Nanobody design against a putative Erwinia T6SS immunity lipoprotein

The target is a putative periplasmic immunity lipoprotein of the type VI secretion system (T6SS) from Erwinia. Its sequence, which may be one domain of the protein, is: MKKSLFLFMVMMLLSGCGLQDYPVFRYQGEVFVPDDNLVCIKSASNDMLTFYTISSTEDDHKTDLAVGRDIKKQYPDTCIRLVLTPGVEYTMLYILNGVKYRVVFDSNGTINRSP

The site is a surface of strands and loops, approached by a 124-residue nanobody (VHH) that starts as: QVQLQESGGGLVQAGESLRLSCAASGGTSSIDWMGWFRQAPGKEREFVASIFWDDGATYAMDFVKGRFTISRDNSKNTLYLQMNSLKPEDTAVYYCAAVTASATSTRRTRKKYWGQGTQVTVSS

The two are predicted to dock like this:
């Protein structure tokens, strides 16, 4: 019983970023891509952005391409400079008003909706 | 698809104001957002400001914050850019863009359409 719980815990910790991201960042995010060097979080008046990470399929999400930790950005100042490569899928995790969002998008601003 | 026609550009002195307009026609029911871009001579086109068609949310780059206001007229499918306190560095061709969206249960696909541009020249 304790060994089975330990293996379950270890397997959960060894799961890929996408699987761990889903249980924690469960709300569908929304972004738009004005240019191939800028991604903006769609938000409302008085929304406060305090955290974001962006990663991609180019390296199986192993590194963060852009990071904001312990920041205080208010709508509409929620755009992030990042050069986006055509054909690459990006995942942004972000916290807006304490709510944890996840969004998958490409350089055209197309959004893959996840369950 | 969506056709865009800009107007309102011209020559002004530093510190003056201009109002740009962009009329959208064709395929406009699928517009997700519209925005303004600009291209100064010898430079790449850059994003200026956007407005979402459903809820009116606006975004503007820091270099125009507090000086430019983007707005729309819901009844006319027309986009505006009010440009105040103009500077010589604002000299550029200004382009209207419209982004349409089409959705399935698993994707929201976006496509961008461009106007032909209107010249804004700010002399010192």
């Amino acid at each position: 019983m304790k060994k089975s719980l330990f293996l379950f815990m270890v397997m959960m910790l060894l799961s890929g970023c996408g699987l761990q991201d889903y249980p924690v960042f469960r709300y569908q995010g929304e972004v738009f891509v004005p240019d191939d060097n800028l991604v903006c979080i769609k938000s409302a008046s008085n929304d406060m952005l305090t955290f974001y990470t962006i990663s991609s399929t180019e390296d199986d999400h192993k590194t963060d391409l852009a990071v904001g930790r312990d920041i205080k950005k208010q709508y509409p100042d929620t755009c992030i400079r990042l050069v986006l490569t055509p054909g690459v899928e990006y995942t942004m995790l972000y916290i807006l008003n304490g709510v944890k969002y996840r969004v998958v998008f490409d350089s055209n601003g197309t959004i893959n909706r996840s369950p | 698809q969506v056709q865009l026609q800009e107007s309102g550009g011209g020559l002004v002195q530093a510190g003056e104001s201009l109002r740009l307009s962009c009329a959208a026609s064709g395929g406009t029911s699928s517009i997700d957002w519209m925005g303004w871009f600009r291209q100064a001579p010898g430079k790449e086109r850059e994003f200026v400001a956007s407005i979402f068609w459903d809820d009116g949310a606006t975004y503007a780059m820091d270099f125009v914050k507090g000086r430019f206001t983007i707005s729309r007229d819901n009844s006319k499918n027309t986009l505006y850019l009010q440009m105040n306190s103009l500077k010589p560095e604002d000299t550029a061709v200004y382009y209207c863009a419209a982004v349409t969206a089409s959705a399935t249960s698993t994707r929201r696909t976006r496509k961008k359409y461009w106007g032909q541009g209107t010249q804004v020249t700010v002399s010192s």

The site includes the target's Glu30 to Asp35 loop, which offers hydrophobic Phe32 and Pro34 between two acids, along with Lys42, the Tyr75 to Asp77 loop and the Gly109 to Arg113 strand. Numbering is sequential along each chain and follows no antibody scheme. All structures and outcomes here are computed predictions, not measurements. Each trial modifies the parent sequence, meaning the best design so far, and its changes are carried forward only where stated.

Trial 1 makes F52M in CDR2 and K112R in CDR3, and predicted binding goes down. Methionine keeps the phenylalanine's contacts with target Phe32 and Lys42, while arginine hydrogen-bonds to the target backbone at Val33 as well as Pro34. Binder Asp55, however, loses its salt bridge to target Lys42. That may be the cost, though it cannot be assigned to either change.

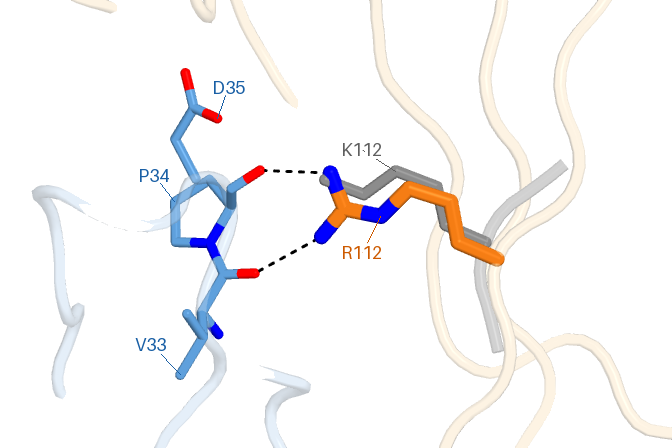
K112R, with the old side chain in gray, the new one in orange, and target Val33, Pro34 and Asp35 in blue. These views use one predicted model apiece and draw its polar contacts as dashes; the text counts only contacts that most of the models share.

Given F52Y alone in trial 2, the model expects greatly diminished binding. The parent's Phe52 rests against target Phe32 and Lys42, whereas the tyrosine variant has no reliable bound arrangement. The only addition is a hydroxyl, which suggests that this spot lacks the room or the hydrogen-bond partner for it.

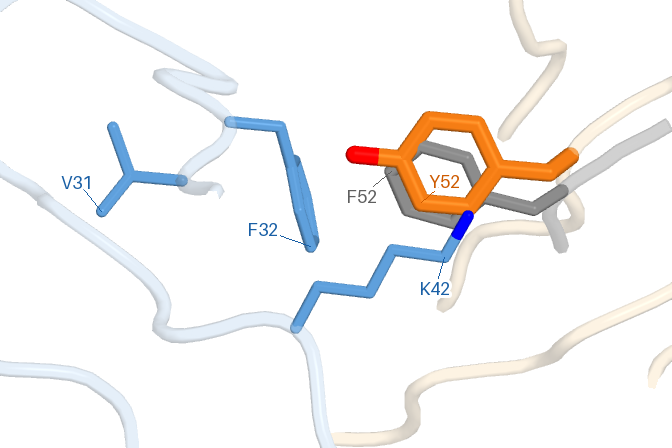
F52Y beside target Val31, Phe32 and Lys42.

In trial 3, the variant with D32S in CDR1 and R107K and K112R in CDR3 is predicted to be a far worse binder than the parent sequence. Binder position 32 has no stable contact either way, Lys107 settles against target Thr110, and Arg112 again reaches the backbone of target Val33. Elsewhere, binder Thr58 loses its hydrogen bond to target Tyr75, and binder Tyr59 lets go of target Phe32 and Ile41. Other contacts form in exchange, so the size of the drop is not well explained.

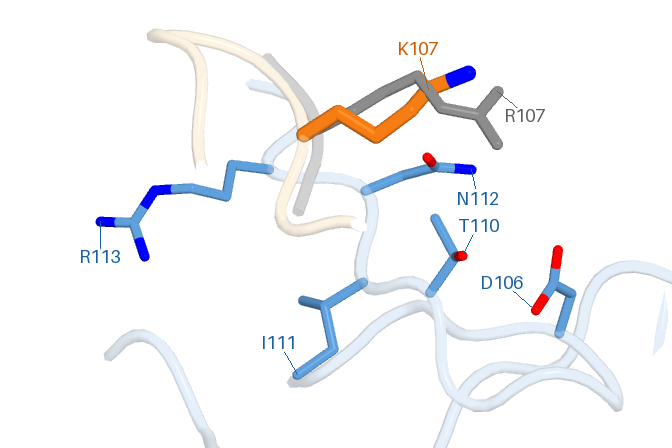
R107K beside target Asp106 and Thr110 to Arg113.

Computationally, the binder carrying the CDR2 changes D55S and T58I in trial 4 binds less favorably than the parent sequence. Serine gives up the salt bridge to target Lys42, and position 58 trades a backbone hydrogen bond with target Tyr75 for packing against Pro76. The binder shifts, and its Tyr59 loses hydrogen bonds to the target backbone at Ile41 and Ser43. The new contacts apparently do not repay these polar losses.

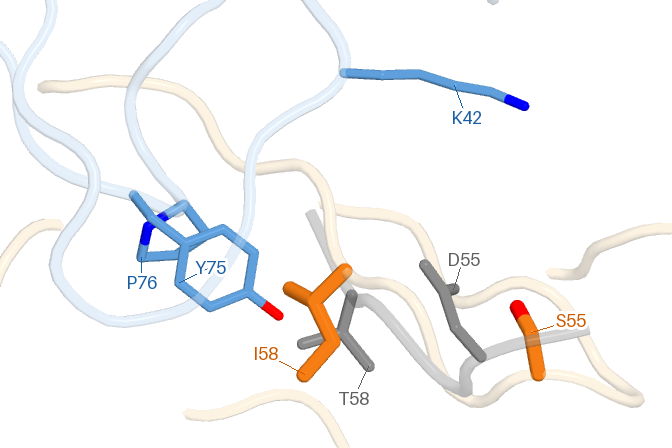
T58I and D55S beside target Lys42, Tyr75 and Pro76.

For binding to the target, F52E with the CDR3 change R110Y in trial 5 is predicted to be very harmful. The parent's Arg110 pairs with target Glu30 and hydrogen-bonds to the backbone of Val31 and Gly109. The variant removes that arginine and puts a charge where a ring met target Phe32. No credible complex emerges, and either change could be responsible.

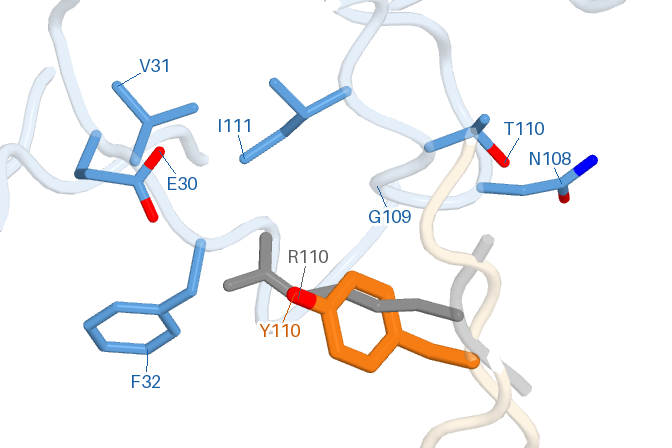
R110Y beside target Glu30 to Phe32 and Asn108 to Ile111.

In trial 6, R108N in CDR3 leaves predicted binding about the same. Asparagine keeps the main-chain hydrogen bond to target Ile111, which needs no particular side chain. It loses both the attraction to target Glu30 and the repulsion from target Arg113, and the two effects may roughly cancel.

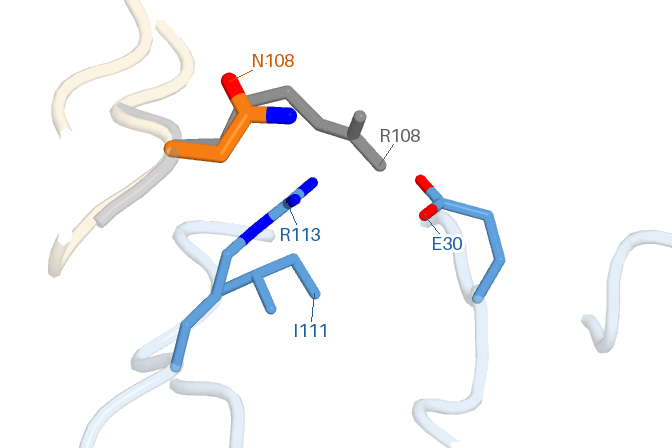
R108N beside target Glu30, Ile111 and Arg113.

Trial 7 combines D54S in CDR2 with R108L and R110Y, and predicted binding goes down. Binder position 54 has no lasting contact before or after. Leu108 lies against target Ile111 and Tyr110 against target Gly109, but both salt bridges to target Glu30 are gone, as is the one from binder Asp55 to target Lys42. Packing seems a poor substitute for this much charge pairing.

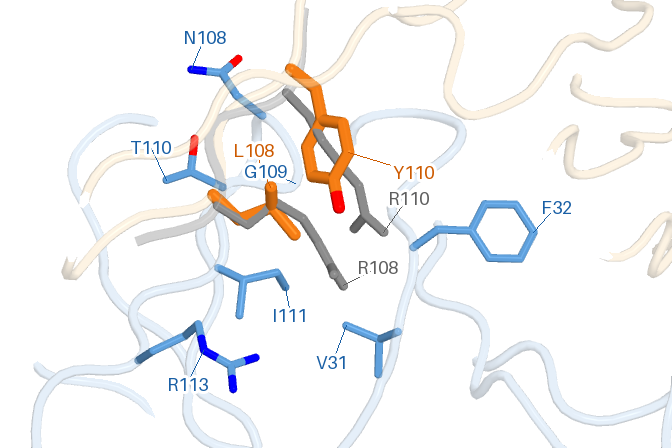
R110Y and R108L beside target Phe32, Gly109, Ile111 and Arg113.

Given S50T and F52L in CDR2 and T106G in CDR3, the model expects sharply diminished binding in trial 8. In the parent sequence, Ser50 grazes target Phe32 and Thr106 makes a main-chain hydrogen bond with target Arg113. Glycine could loosen that pairing, and the CDR2 changes could spoil the fit around Phe32, but the variant cannot be placed reliably enough to tell.

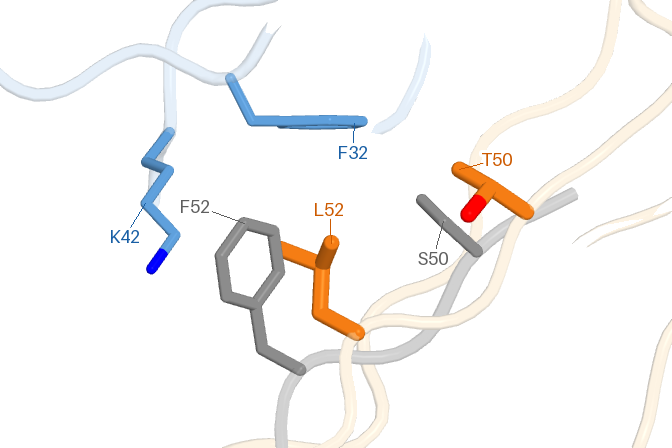
F52L and S50T beside target Phe32 and Lys42.

In trial 9, the variant with F52L alone is predicted to be a far worse binder than the parent sequence. Again there is no dependable pose, so this change could by itself account for the previous result. Hydrophobicity is evidently not enough at binder position 52, and branched leucine may fit poorly against target Phe32 and Lys42.

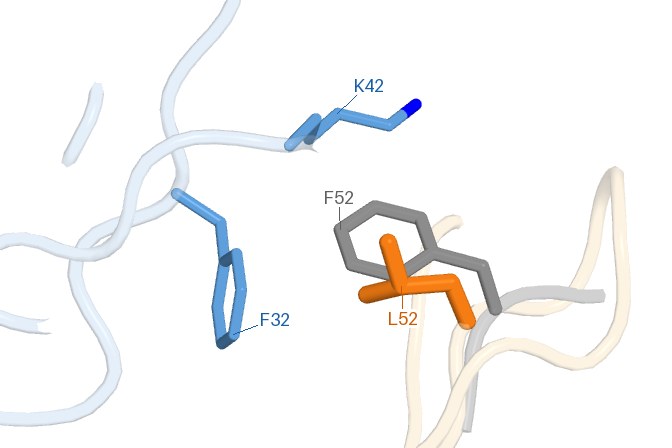
F52L beside target Phe32 and Lys42.

Computationally, the binder carrying F52P and Y59P in CDR2 and S105D in CDR3 binds far less favorably than the parent sequence in trial 10. The parent's Tyr59 touches target Phe32, Lys42, Tyr75 and Pro76, while its Ser105 only brushes target Arg113. The prolines remove two aromatic rings and their backbone hydrogen-bond donors, plausibly distorting CDR2, and no convincing complex forms.

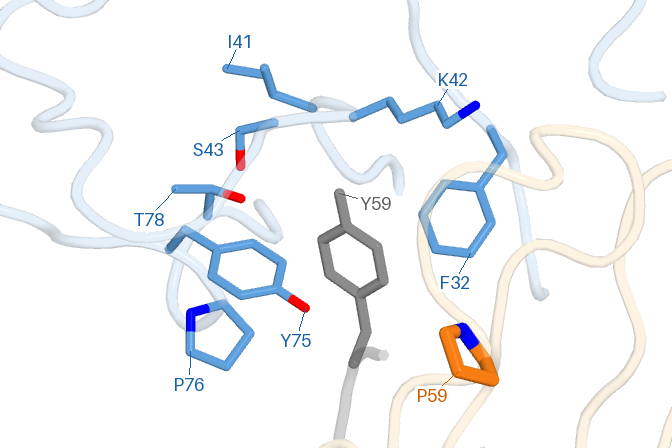
Y59P, with the variant laid onto the parent's pose, beside target Phe32, Lys42, Tyr75 and Pro76.

For binding to the target, S50V, F52M and R107K together in trial 11 are predicted to be beneficial. Val50 packs against target Phe32, which serine hardly reached, Met52 maintains contact with target Phe32 and Lys42, and Lys107 rests on target Thr110. Binder Asp55 also gains a hydrogen bond to target Tyr75. Valine and flexible methionine may cover Phe32 well as a pair, although no change is isolated here. All three enter the parent sequence.

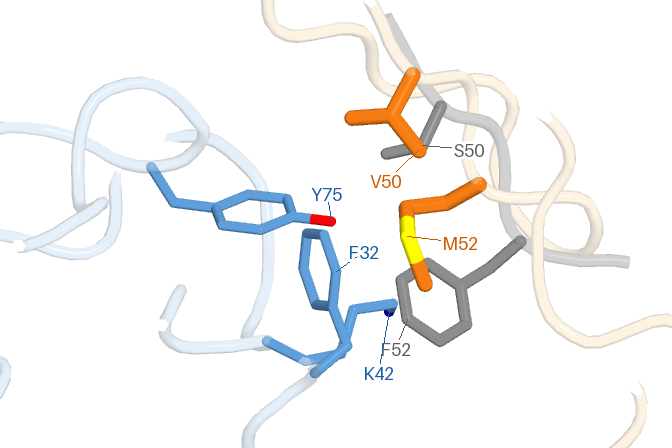
F52M and S50V beside target Phe32, Lys42 and Tyr75.

In trial 12, D55M in CDR2 with T109N and R110K in CDR3 greatly reduces predicted binding. Methionine cannot reproduce aspartate's polar bonds to target Lys42 and Tyr75, and binder Asn109 finds no steady partner. Lys110 keeps the positive charge but only leans on target Gly109, without arginine's salt bridge to Glu30 or its hydrogen bonds to the target backbone. Losses on both sides of the site probably add up.

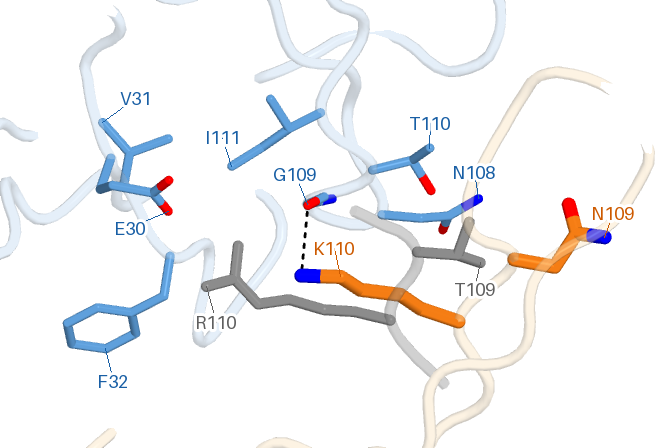
R110K and T109N beside target Glu30, Val31, Gly109 and Thr110.

Trial 13 makes K107R, R108L and R110Y, all in CDR3, and predicted binding goes down steeply. The new side chains lie against target Asn112, Ile111 and Gly109, respectively. As in trial 7, both salt bridges to target Glu30 disappear. Binder Asp54 and Asp55 also release target Lys42, although binder Asp32 picks it up. Leaving Glu30 unpaired is a plausible cost common to both trials.

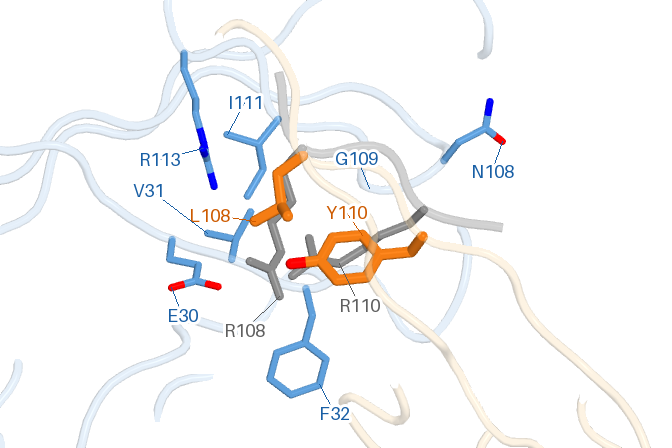
R110Y and R108L beside target Glu30, Phe32, Gly109 and Ile111.

Given the CDR3 changes A103S and R110D in trial 14, the model expects improved binding. The direct contacts do not explain this, since Ser103 only skims target Arg113 and Asp110 gives up arginine's whole network. The gain may come from rearrangement: binder framework Arg45 pairs with target Asp35, binder Phe37 regains target Pro34, and binder Asp32 takes over target Lys42 from the CDR2 aspartates. Unlike in trial 13, binder Arg108 remains to pair with target Glu30. Both changes join the parent sequence.

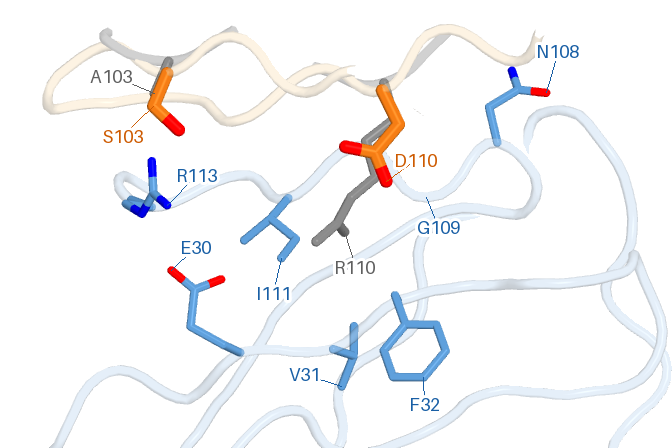
R110D and A103S beside target Glu30, Asn108, Gly109 and Arg113.

In trial 15, the variant with M52Y and R108F is predicted to be a far worse binder than the parent sequence. It has no trustworthy bound position. Phenylalanine cannot replace the salt bridge from binder Arg108 to target Glu30, and tyrosine at position 52 is enough to lose the pose in trial 2, so both changes are suspect.

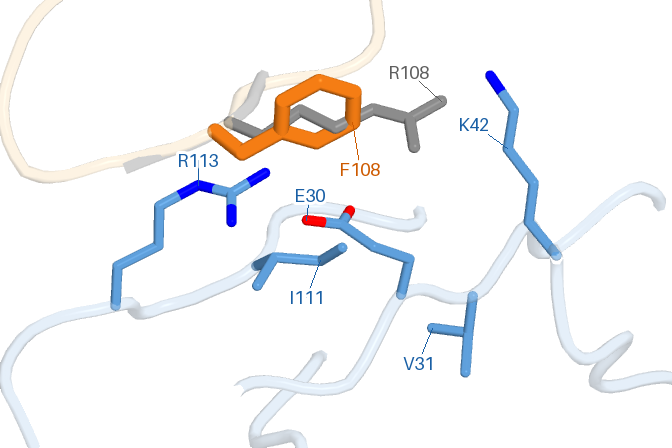
R108F beside target Glu30, Val31, Lys42, Ile111 and Arg113.

Computationally, the binder carrying D32Y and W33L in CDR1 and T104E in CDR3 compares very unfavorably with the parent sequence in trial 16. Tyr32 exchanges a salt bridge with target Lys42 for a hydrogen bond to Glu30. Leu33 reaches only target Phe32, where tryptophan also covered Pro34, and position 104 loses its backbone hydrogen bond to target Arg113. Reduced cover of the hydrophobic loop may contribute, as may the loss of binder Arg45's bridge to target Asp35.

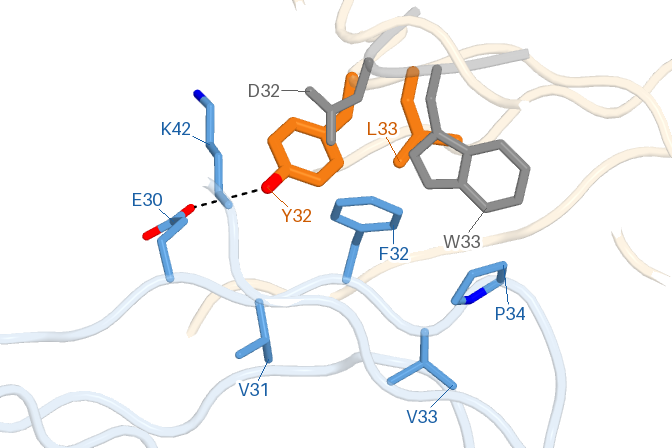
D32Y and W33L beside target Glu30 to Pro34 and Lys42.

For binding to the target, D32W, R108S and T109N in trial 17 are predicted to be very harmful. Trp32 makes no stable contact, and Ser108 abandons target Glu30 and Ile111 for Asn108 and Thr110. Binder Asn109 forms hydrogen bonds to the target backbone at Val33 and Asn108, but binder Thr104 and Thr106 lose theirs to target Arg113. This suggests that CDR3 slips out of its alignment with the target strand.

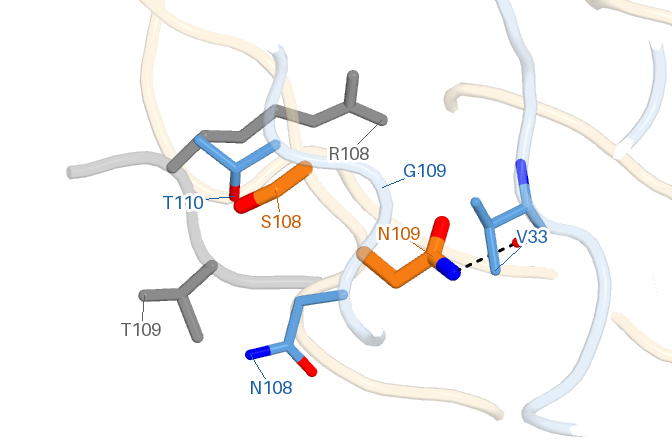
R108S and T109N, with the old binder laid onto the new pose, beside target Val33, Asn108, Gly109 and Thr110.

In trial 18, T58I in CDR2 does not appreciably alter predicted binding and is not kept. Ile58 bonds to target Tyr75 through its backbone and binder Tyr59 gains contacts, while binder Ala57 loses target Pro76 and binder Lys107 loses target Arg113. This tolerance hints that D55S is the costlier change in trial 4, although the parent sequence differs.

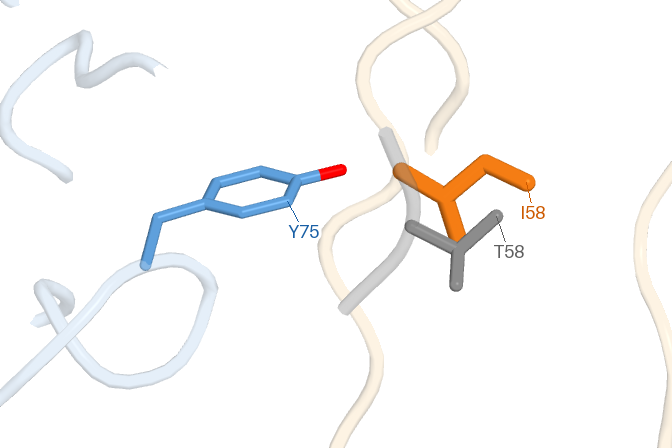
T58I beside target Tyr75.

Trial 19 makes D32S alone in CDR1, and predicted binding goes up. Serine drops the salt bridge to target Lys42 and has no steady contact of its own. Binder Asp54 and Asp55 now both pair with that lysine, Asp55 regains target Tyr75, and binder Arg108 no longer sits near the lysine's like charge. Removing a competing acid seems to free Lys42 for better partners. The change is kept, and its presence in the unsuccessful trial 3 shows how little a combined result says about one member.

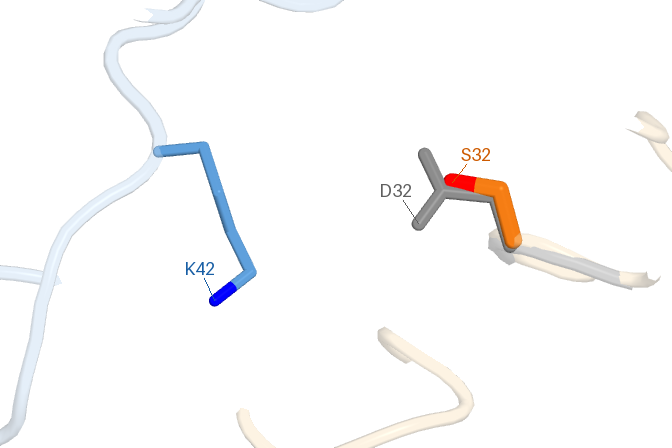
D32S beside target Lys42.

The best design overall carries D32S, S50V, F52M, A103S, R107K and R110D. It is predicted to bind far better than the starting design, with a confidently modelled interface, and its sequence is: QVQLQESGGGLVQAGESLRLSCAASGGTSSISWMGWFRQAPGKEREFVAVIMWDDGATYAMDFVKGRFTISRDNSKNTLYLQMNSLKPEDTAVYYCAAVTASSTSTKRTDKKYWGQGTQVTVSS

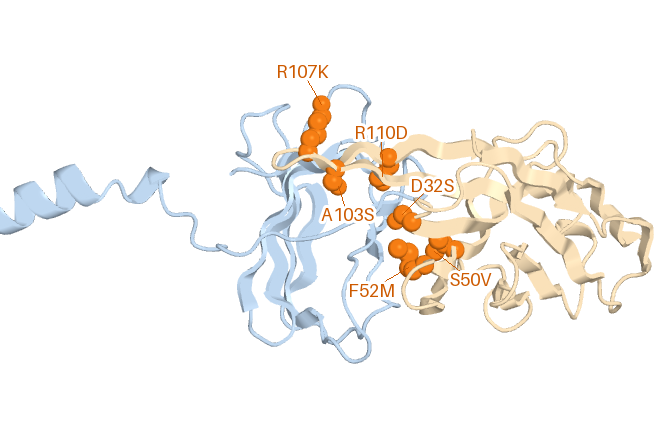
The final complex, with the target in pale blue, the binder in pale orange and the side chains that differ from the start as orange spheres.

The predictions favor a binder that covers target Phe32 and Pro34 with hydrophobic side chains, here Trp33, Phe37, Phe47, Val50 and Met52. Binder position 52 is particularly selective. It accepts phenylalanine or methionine, the latter favored in a design that also has Val50, while every variant with tyrosine, leucine, glutamate or proline there loses a reliable pose.

Around this patch, the predictions favor matched charges: binder Asp54 and Asp55 for target Lys42, binder Arg45 for target Asp35, and binder Arg108 for target Glu30. In that setting, binder position 32 does better as a small neutral serine, and position 110 need not be positive. Binder Ala57 and Tyr59 cover the target's Tyr75 to Cys79 stretch, while CDR3 holds the target strand through main-chain bonds from Thr106 and Arg108, with Lys107 resting on target Thr110. The combinations to avoid, according to the predictions, are those that strip both CDR3 partners from target Glu30, replace binder Asp55, shrink binder Trp33 or pull CDR3 out of line with the strand.